User: The target is Holliday junction resolvase.

Target sequence: MSTDKSIEIWDQVILGEPASKANSRRLVTIGGKPRVIKSKKALEYSKHFEQQARPPAEPITGDVKLAVTIWYATRRPDLDPSLIMDLLQKVGVIENDRQIKEIHAVHDLDKENPRAAIRITKLTAD

Starting minibinder: QLKFYNLSPEETKEVLAEARAVEAELKKDGDKIAAFRKLQDRMEAYMKKKGIPPRAFYEFYLLLRQ

A model of the two together, with the target as the first chain:
């Protein structure tokens, strides 16, 4: 077992309701060709995520577990942490979302305060 | 149960009271995200001053929502 001074756990609450992967993109036609762009909901959530995030001084390296509870405003959205995974990479909590080897995701409800509680934990090799 | 970083019951109550006071002050802000960022900044600074890891704030925040 190695002695490691790097951060092994990161957790944060982020306000807002994430778009699902399906609702994060729009298919549009530009110059006669189909193109994929981000939806307004995904862009707005991403902006707010970036405003709230407090990543560690250095991204967490190696294999990680993601534990996330998402409080949606209604029951309609599917539980989908994929946009959060992309944003964790973008803001520098992790180097690459391929590091995520385990996911524990929970769907919950809060009409007044939609939010996500997010925890990244380094996985230990045995 | 929430894990507290070796905080006494008195320290836990003090942190919760500070978080409630800061949140109440920011309640008047019309921009929820800006208010939450201010809450994050003030609570992280408060915890750093107290020798509590700033990340612990998020466990306290979830407790406030119960």
């Amino acid at each position: 077992m190695s002695t490691d001074k790097s951060i092994e756990i990161w957790d944060q609450v982020i306000l807002g309701e994430p778009a699902s992967k399906a609702n994060s993109r729009r298919l549009v036609t530009i110059g006669g060709k189909p193109r994929v762009i981000k939806s307004k909901k995904a862009l707005e959530y991403s902006k707010h995520f970036e405003q709230q995030a407090r990543p560690p001084a250095e991204p967490i390296t190696g294999d990680v577990k993601l534990a996330v509870t998402i409080w949606y405003a209604t029951r309609r959205p599917d539980l989908d942490p994929s946009l959060i995974m992309d944003l964790l990479q973008k803001v520098g909590v992790i180097e690459n979302d391929r590091q995520i080897k385990e996911i524990h995701a929970v769907h919950d409800l809060d009409k007044e305060n939609p939010r996500a509680a997010i925890r990244i934990t380094k996985l230990t090799a045995d | 149960q929430l894990k507290f970083y070796n905080l006494s019951p008195e320290e836990t109550k003090e942190v919760l009271a500070e978080a409630r006071a800061v949140e109440a002050e920011l309640k008047k802000d019309g921009d929820k995200i800006a208010a939450f960022r201010k809450l994050q900044d003030r609570m992280e600074a408060y915890m750093k001053k107290k020798g509590i890891p700033p990340r612990a704030f998020y466990e306290f925040y979830l407790l406030l929502r119960q």

Reply: Every structure and outcome here comes from computational prediction, with nothing measured in a laboratory.

User: What does the binder mutation Ile33Gln do?

Reply: It ranks lower than the starting design. Ile33, on the binder's second helix, rests against the target's His48, Gln51 and Gln52, whereas the glutamine variant cannot be placed with confidence. A polar amide probably makes a poor substitute for a compact, nonpolar side chain here.

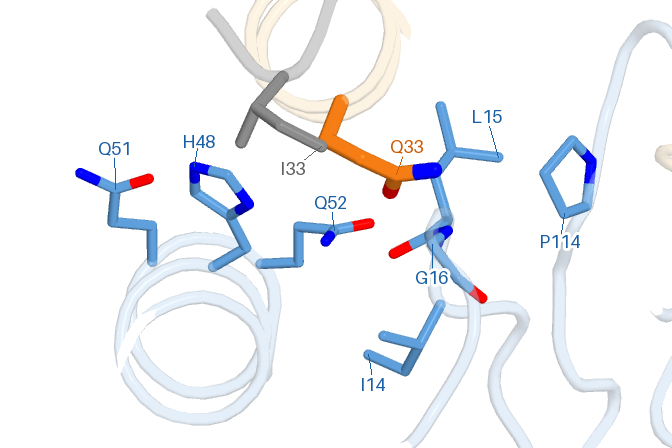
Ile33Gln, overlaid on the earlier pose, near target His48, Gln51 and Gln52, with the old side chain gray, the new one orange and target residues blue. These views use one predicted model apiece and draw its polar contacts as dashes; some don't hold up in repeat predictions, and the text doesn't count them.

User: What about Tyr58Leu, on the third helix?

Reply: This is a poorer predicted binder. Tyr58 hydrogen-bonds to target Gln12 and lies against both that residue and Val13. Leucine leaves the binding mode uncertain, perhaps because it cannot cover this strand as a broad aromatic ring does.

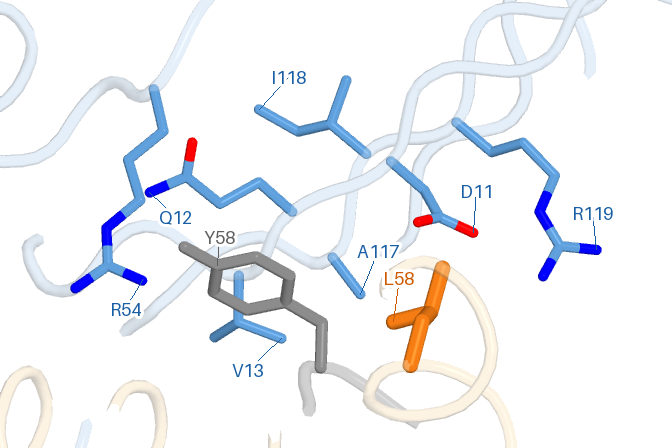
Tyr58Leu beside target Asp11, Gln12 and Val13.

User: And Ile33Leu?

Reply: The mutation is predicted to be harmful, and no reliable pose emerges. Leucine is just as nonpolar as isoleucine but branches farther from the backbone, so the fit against target His48, Gln51 and Gln52 seems to depend on shape too.

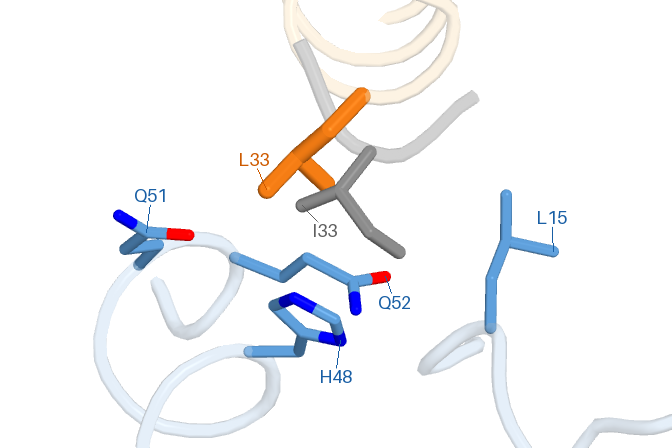
Ile33Leu with target His48, Gln51 and Gln52.

User: How does Arg55Lys fare?

Reply: It ranks lower. Arg55, on the third helix, forms a salt bridge with target Asp11 and touches Trp10. Lysine keeps the charge, yet its complex is poorly defined. Arginine's flat guanidinium group, with its several hydrogen-bond donors, may suit the aspartate better.

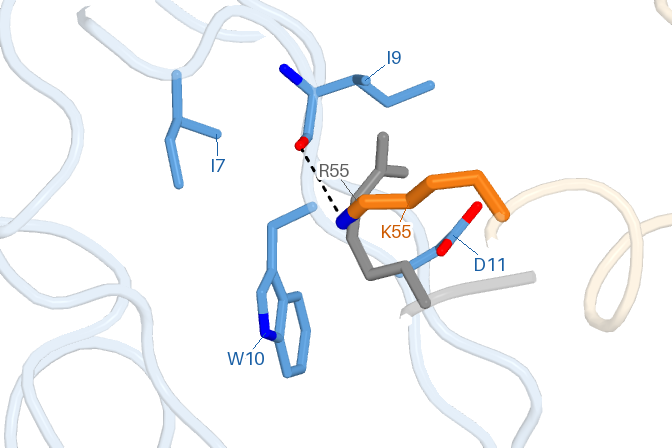
Arg55Lys near target Trp10 and Asp11.

User: What happens with Asp41Ser?

Reply: The variant is a poorer predicted binder, with no dependable placement. Asp41, on the second helix, pairs with Arg54 in a target loop. Neutral serine cannot make that salt bridge, which may be part of the cost.

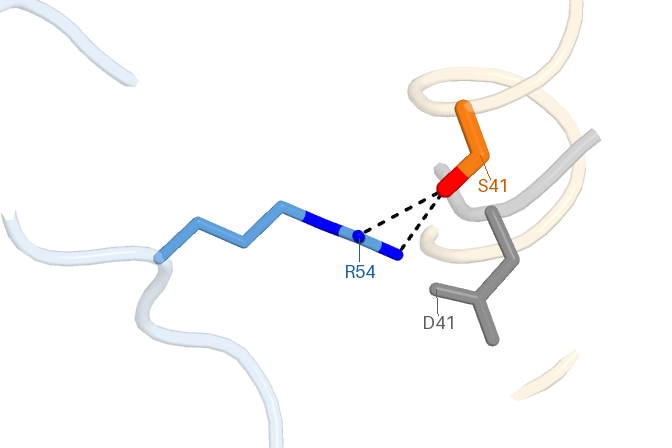
Asp41Ser next to target Arg54.

User: And Asp41Glu?

Reply: That also ranks below the working design, and its pose is uncertain. Glutamate is acidic but a carbon longer, suggesting that the pairing with target Arg54 depends on where the carboxylate sits as well as on its charge.

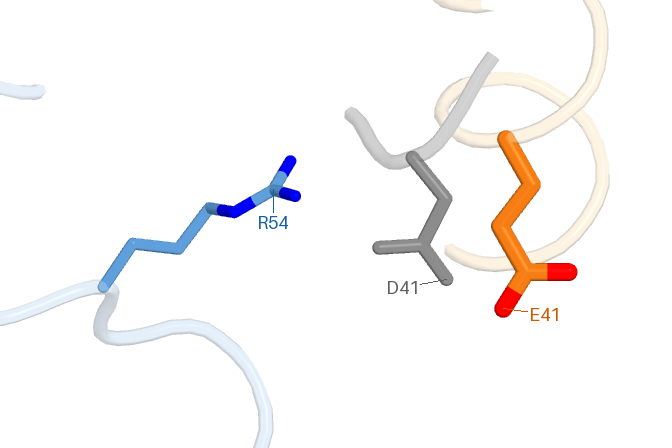
Asp41Glu next to target Arg54.

User: What does Arg65Asp do?

Reply: It is predicted to be harmful. Arg65, near the end of the third helix, lies along target Arg115. Aspartate might seem a natural partner for that arginine, but the variant finds no convincing position. The long side chain's contact may matter more than an opposite charge.

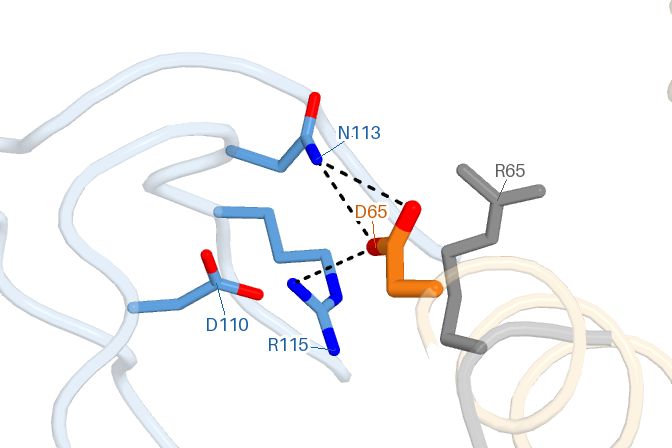
Arg65Asp near target Asn113 and Arg115.

User: How about Arg37Tyr?

Reply: The design ranks lower, and its docking becomes unclear. Arg37, on the second helix, leans on target Gln51 and hydrogen-bonds to its backbone. Tyrosine removes a positive charge close to target Arg54, but its rigid ring probably cannot reproduce those contacts.

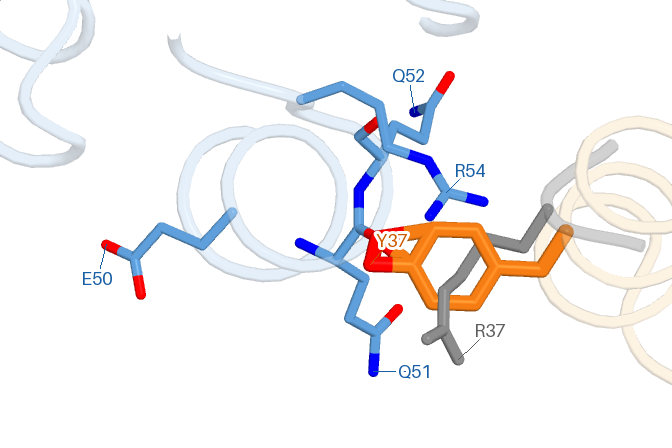
Arg37Tyr with target Gln51 and Arg54.

User: What comes of Tyr61Leu?

Reply: A poorer predicted binder results. Tyr61, on the third helix, covers target Val13, while the leucine variant has no trustworthy pose. The smaller side chain may fall short of this nonpolar patch.

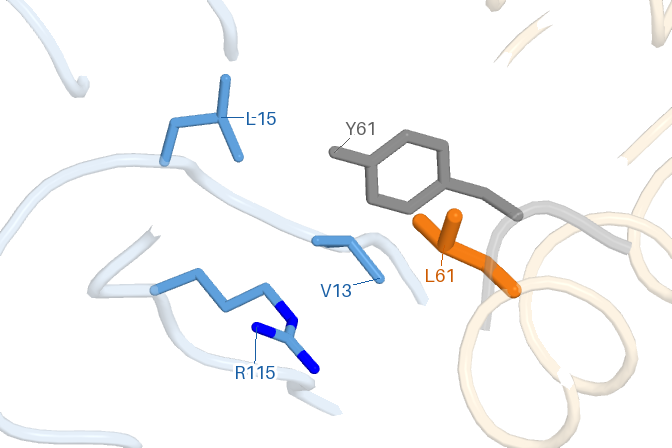
Tyr61Leu near target Val13 and Leu15.

User: And Tyr58Asp?

Reply: This mutation is predicted to be harmful, leaving the complex unresolved. Like leucine, aspartate lacks the ring that meets target Gln12 and Val13. It would also bring a negative charge near target Asp11, a possible further penalty.

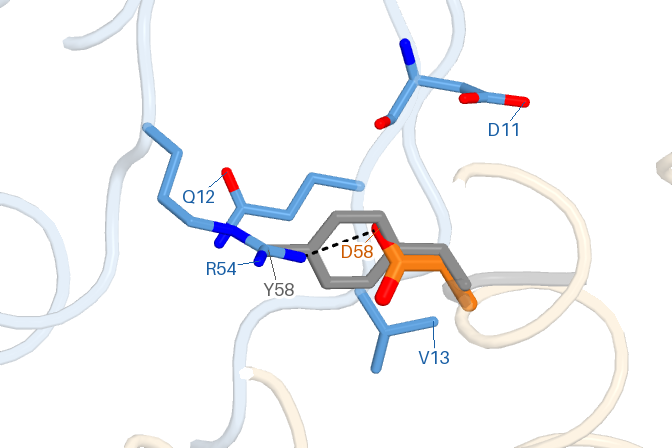
Tyr58Asp beside target Asp11, Gln12 and Val13.

User: What about Arg55Phe?

Reply: It ranks lower, again without a credible placement. Phenylalanine could in principle lie against target Trp10, but it cannot form the salt bridge to Asp11. Together with the lysine result, this suggests a preference for arginine itself.

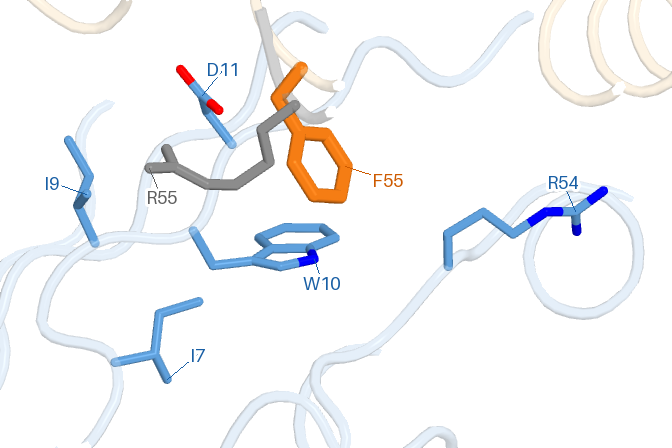
Arg55Phe, overlaid on the earlier pose, near target Trp10 and Asp11.

User: What does Gly30Lys do?

Reply: It gives a far better predicted binder and becomes the working design. Position 30 is in a binder loop, where neither glycine nor lysine makes lasting contact with the target. Elsewhere, binder Arg55 stops touching target Trp10. The contacts do not explain the gain. One possibility is that replacing flexible glycine steadies the loop leading into the second helix.

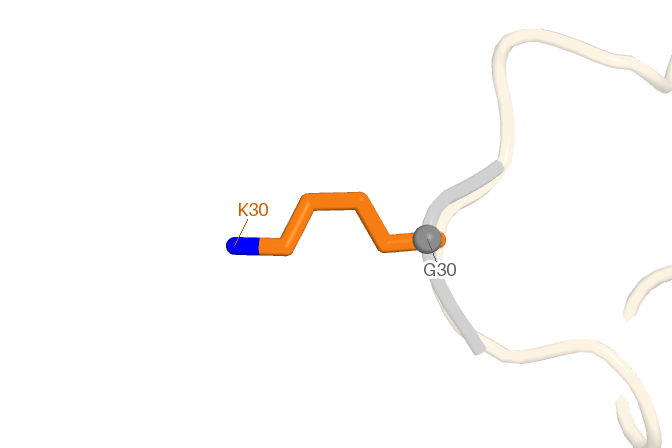
Gly30Lys, with no target residue near enough to be drawn.

User: With Lys30 in place, how does Tyr58Phe do?

Reply: It ranks lower, so the working design keeps tyrosine. In this background Tyr58 touches target Asp11, Gln12, Val13, Ala117 and Arg119. Phenylalanine, lacking only the hydroxyl, retains all of these and adds Ile118, so the contacts offer no clear reason for the drop.

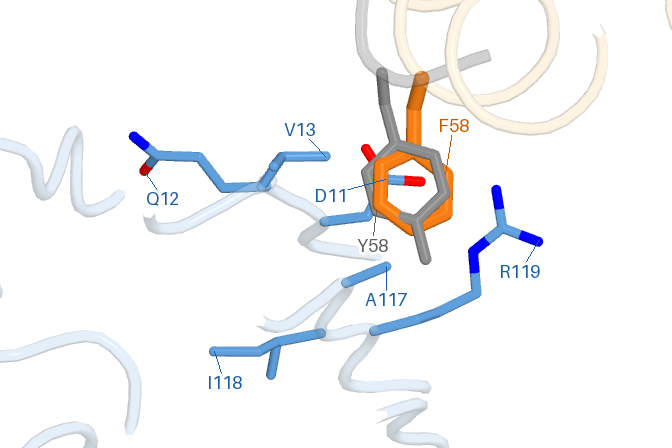
Tyr58Phe among target Asp11, Gln12, Val13, Ala117, Ile118 and Arg119.

User: And Gln40Arg?

Reply: This is predicted to be helpful, and it joins Lys30 in the working design. Gln40, on the second helix, rests against target Arg54. Arginine keeps that contact and hydrogen-bonds to the backbone of target Gln52, as Gln40 does in the starting design. That bond may outweigh having like charges close together, especially with binder acids also around target Arg54.

Other contacts shift too. Binder Arg37 is no longer close to target Arg54, and binder Glu59 comes near the similarly charged target Asp11. Binder Tyr58 regains its hydrogen bond to target Gln12 while leaving Asp11 and Ala117.

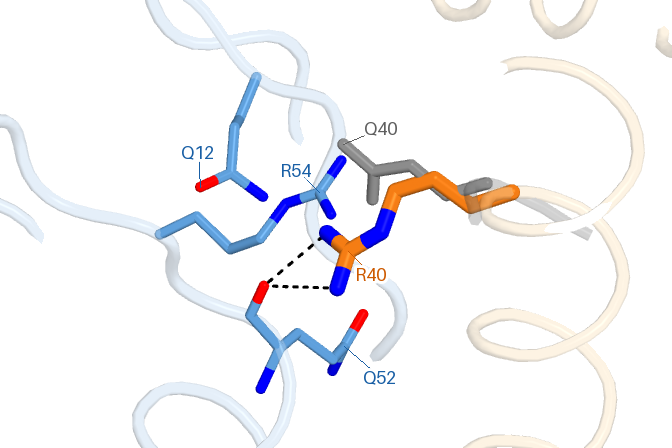
Gln40Arg with target Gln52 and Arg54.

User: What happens with Phe36Met?

Reply: It ranks far lower. Phe36, on the second helix, sits against target Val13, Leu15 and Gln52, bridging a strand and a helix. With methionine, the prediction settles on no clear arrangement. A flexible chain probably fills this largely nonpolar site less well than a rigid ring.

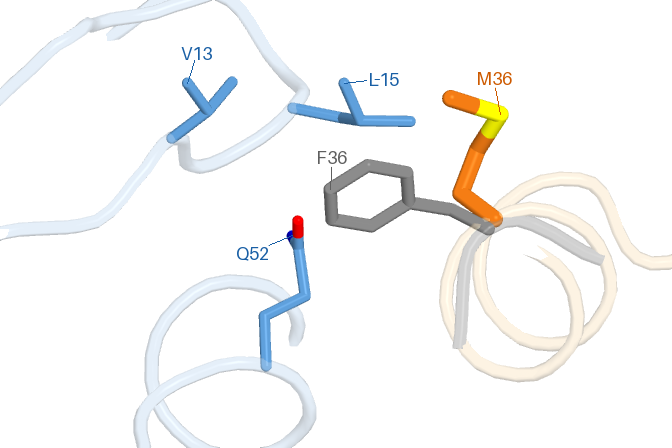
Phe36Met, overlaid on the earlier pose, near target Val13, Leu15 and Gln52.

User: How about Glu44Thr?

Reply: The variant is a much poorer predicted binder, and its pose is unreliable. Glu44, on the second helix, makes a salt bridge with target Arg54. Short, neutral threonine cannot, and it may leave the neighboring positive charges of binder Arg40 and target Arg54 less well balanced.

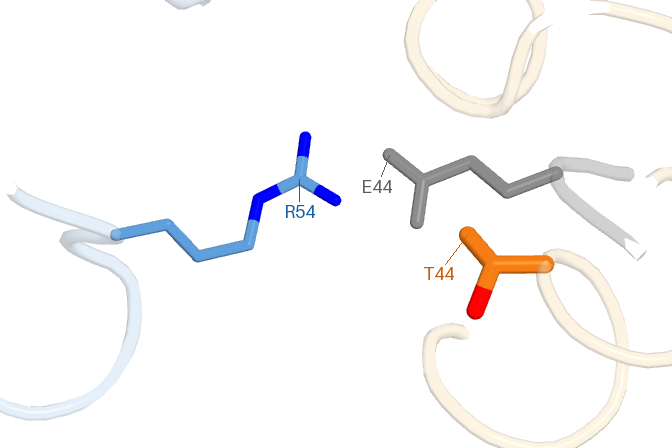
Glu44Thr next to target Arg54.

User: What does Tyr58Phe do now that Arg40 is present?

Reply: This time it ranks higher, and the working design takes it on. Phenylalanine gives up the hydrogen bond to target Gln12, but keeps touching Gln12 and Val13 and adds Asp11 and Ala117. Binder Glu59 is no longer close to target Asp11, and binder Ile33 loses contact with target Leu15.

Broader ring contact and less repulsion may account for the gain. The two Tyr58Phe trials differ only at position 40, so the predicted value of this mutation depends on its background.

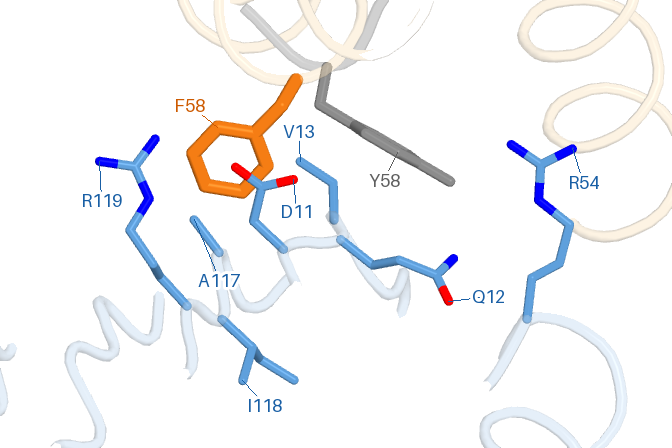
Tyr58Phe among target Asp11, Gln12, Val13 and Ala117.

User: And Glu59Ile?

Reply: It is predicted to be very harmful. Glu59, on the third helix, forms a salt bridge with target Arg119. Isoleucine offers that arginine no charged partner, a likely reason why the variant cannot be positioned reliably.

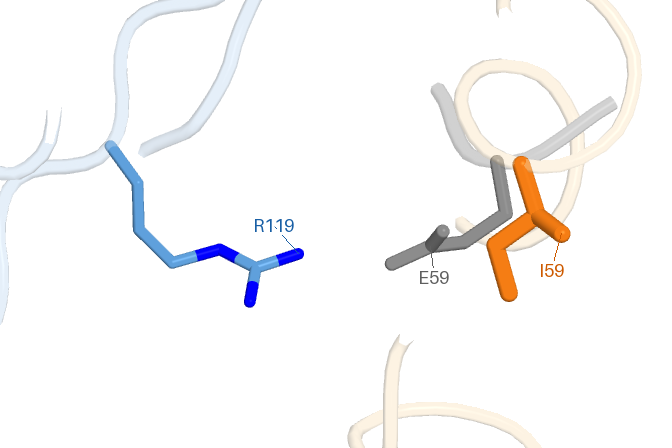
Glu59Ile, overlaid on the earlier pose, near target Arg119.

User: Which design is best overall, and what does this target want from a binder?

Reply: The best is Gly30Lys + Gln40Arg + Tyr58Phe, a far better predicted binder than the start, with a confidently modelled interface.

Final sequence: QLKFYNLSPEETKEVLAEARAVEAELKKDKDKIAAFRKLRDRMEAYMKKKGIPPRAFFEFYLLLRQ

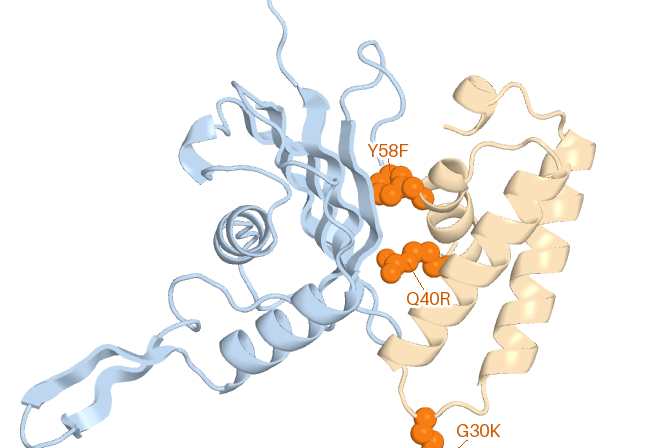
The whole final complex, with the target pale blue, the binder pale orange and the side chains that differ from the start as orange spheres.

The predictions favor aromatic rings at binder positions 36, 58 and 61, around target Val13, with those at 36 and 61 also reaching Leu15. They prefer isoleucine at 33, against target His48 and Gln52. Binder Leu62 meets target Trp71 and Ala117, though no trial tests it.

They also favor specific charge pairs: binder Asp41 and Glu44 with target Arg54, binder Arg55 with target Asp11, and binder Glu59 with target Arg119. Arginine is preferred at binder position 40, where it reaches the target backbone, and over the replacements tried at 37 and 65. Lysine beats glycine at 30, away from the interface.

What the predictions discourage is trading the rings for nonaromatic side chains, removing salt-bridge partners, or assuming that similar residues are interchangeable, since Ile33Leu, Asp41Glu and Arg55Lys all rank lower. At position 58, they favor phenylalanine over tyrosine only once Arg40 is present.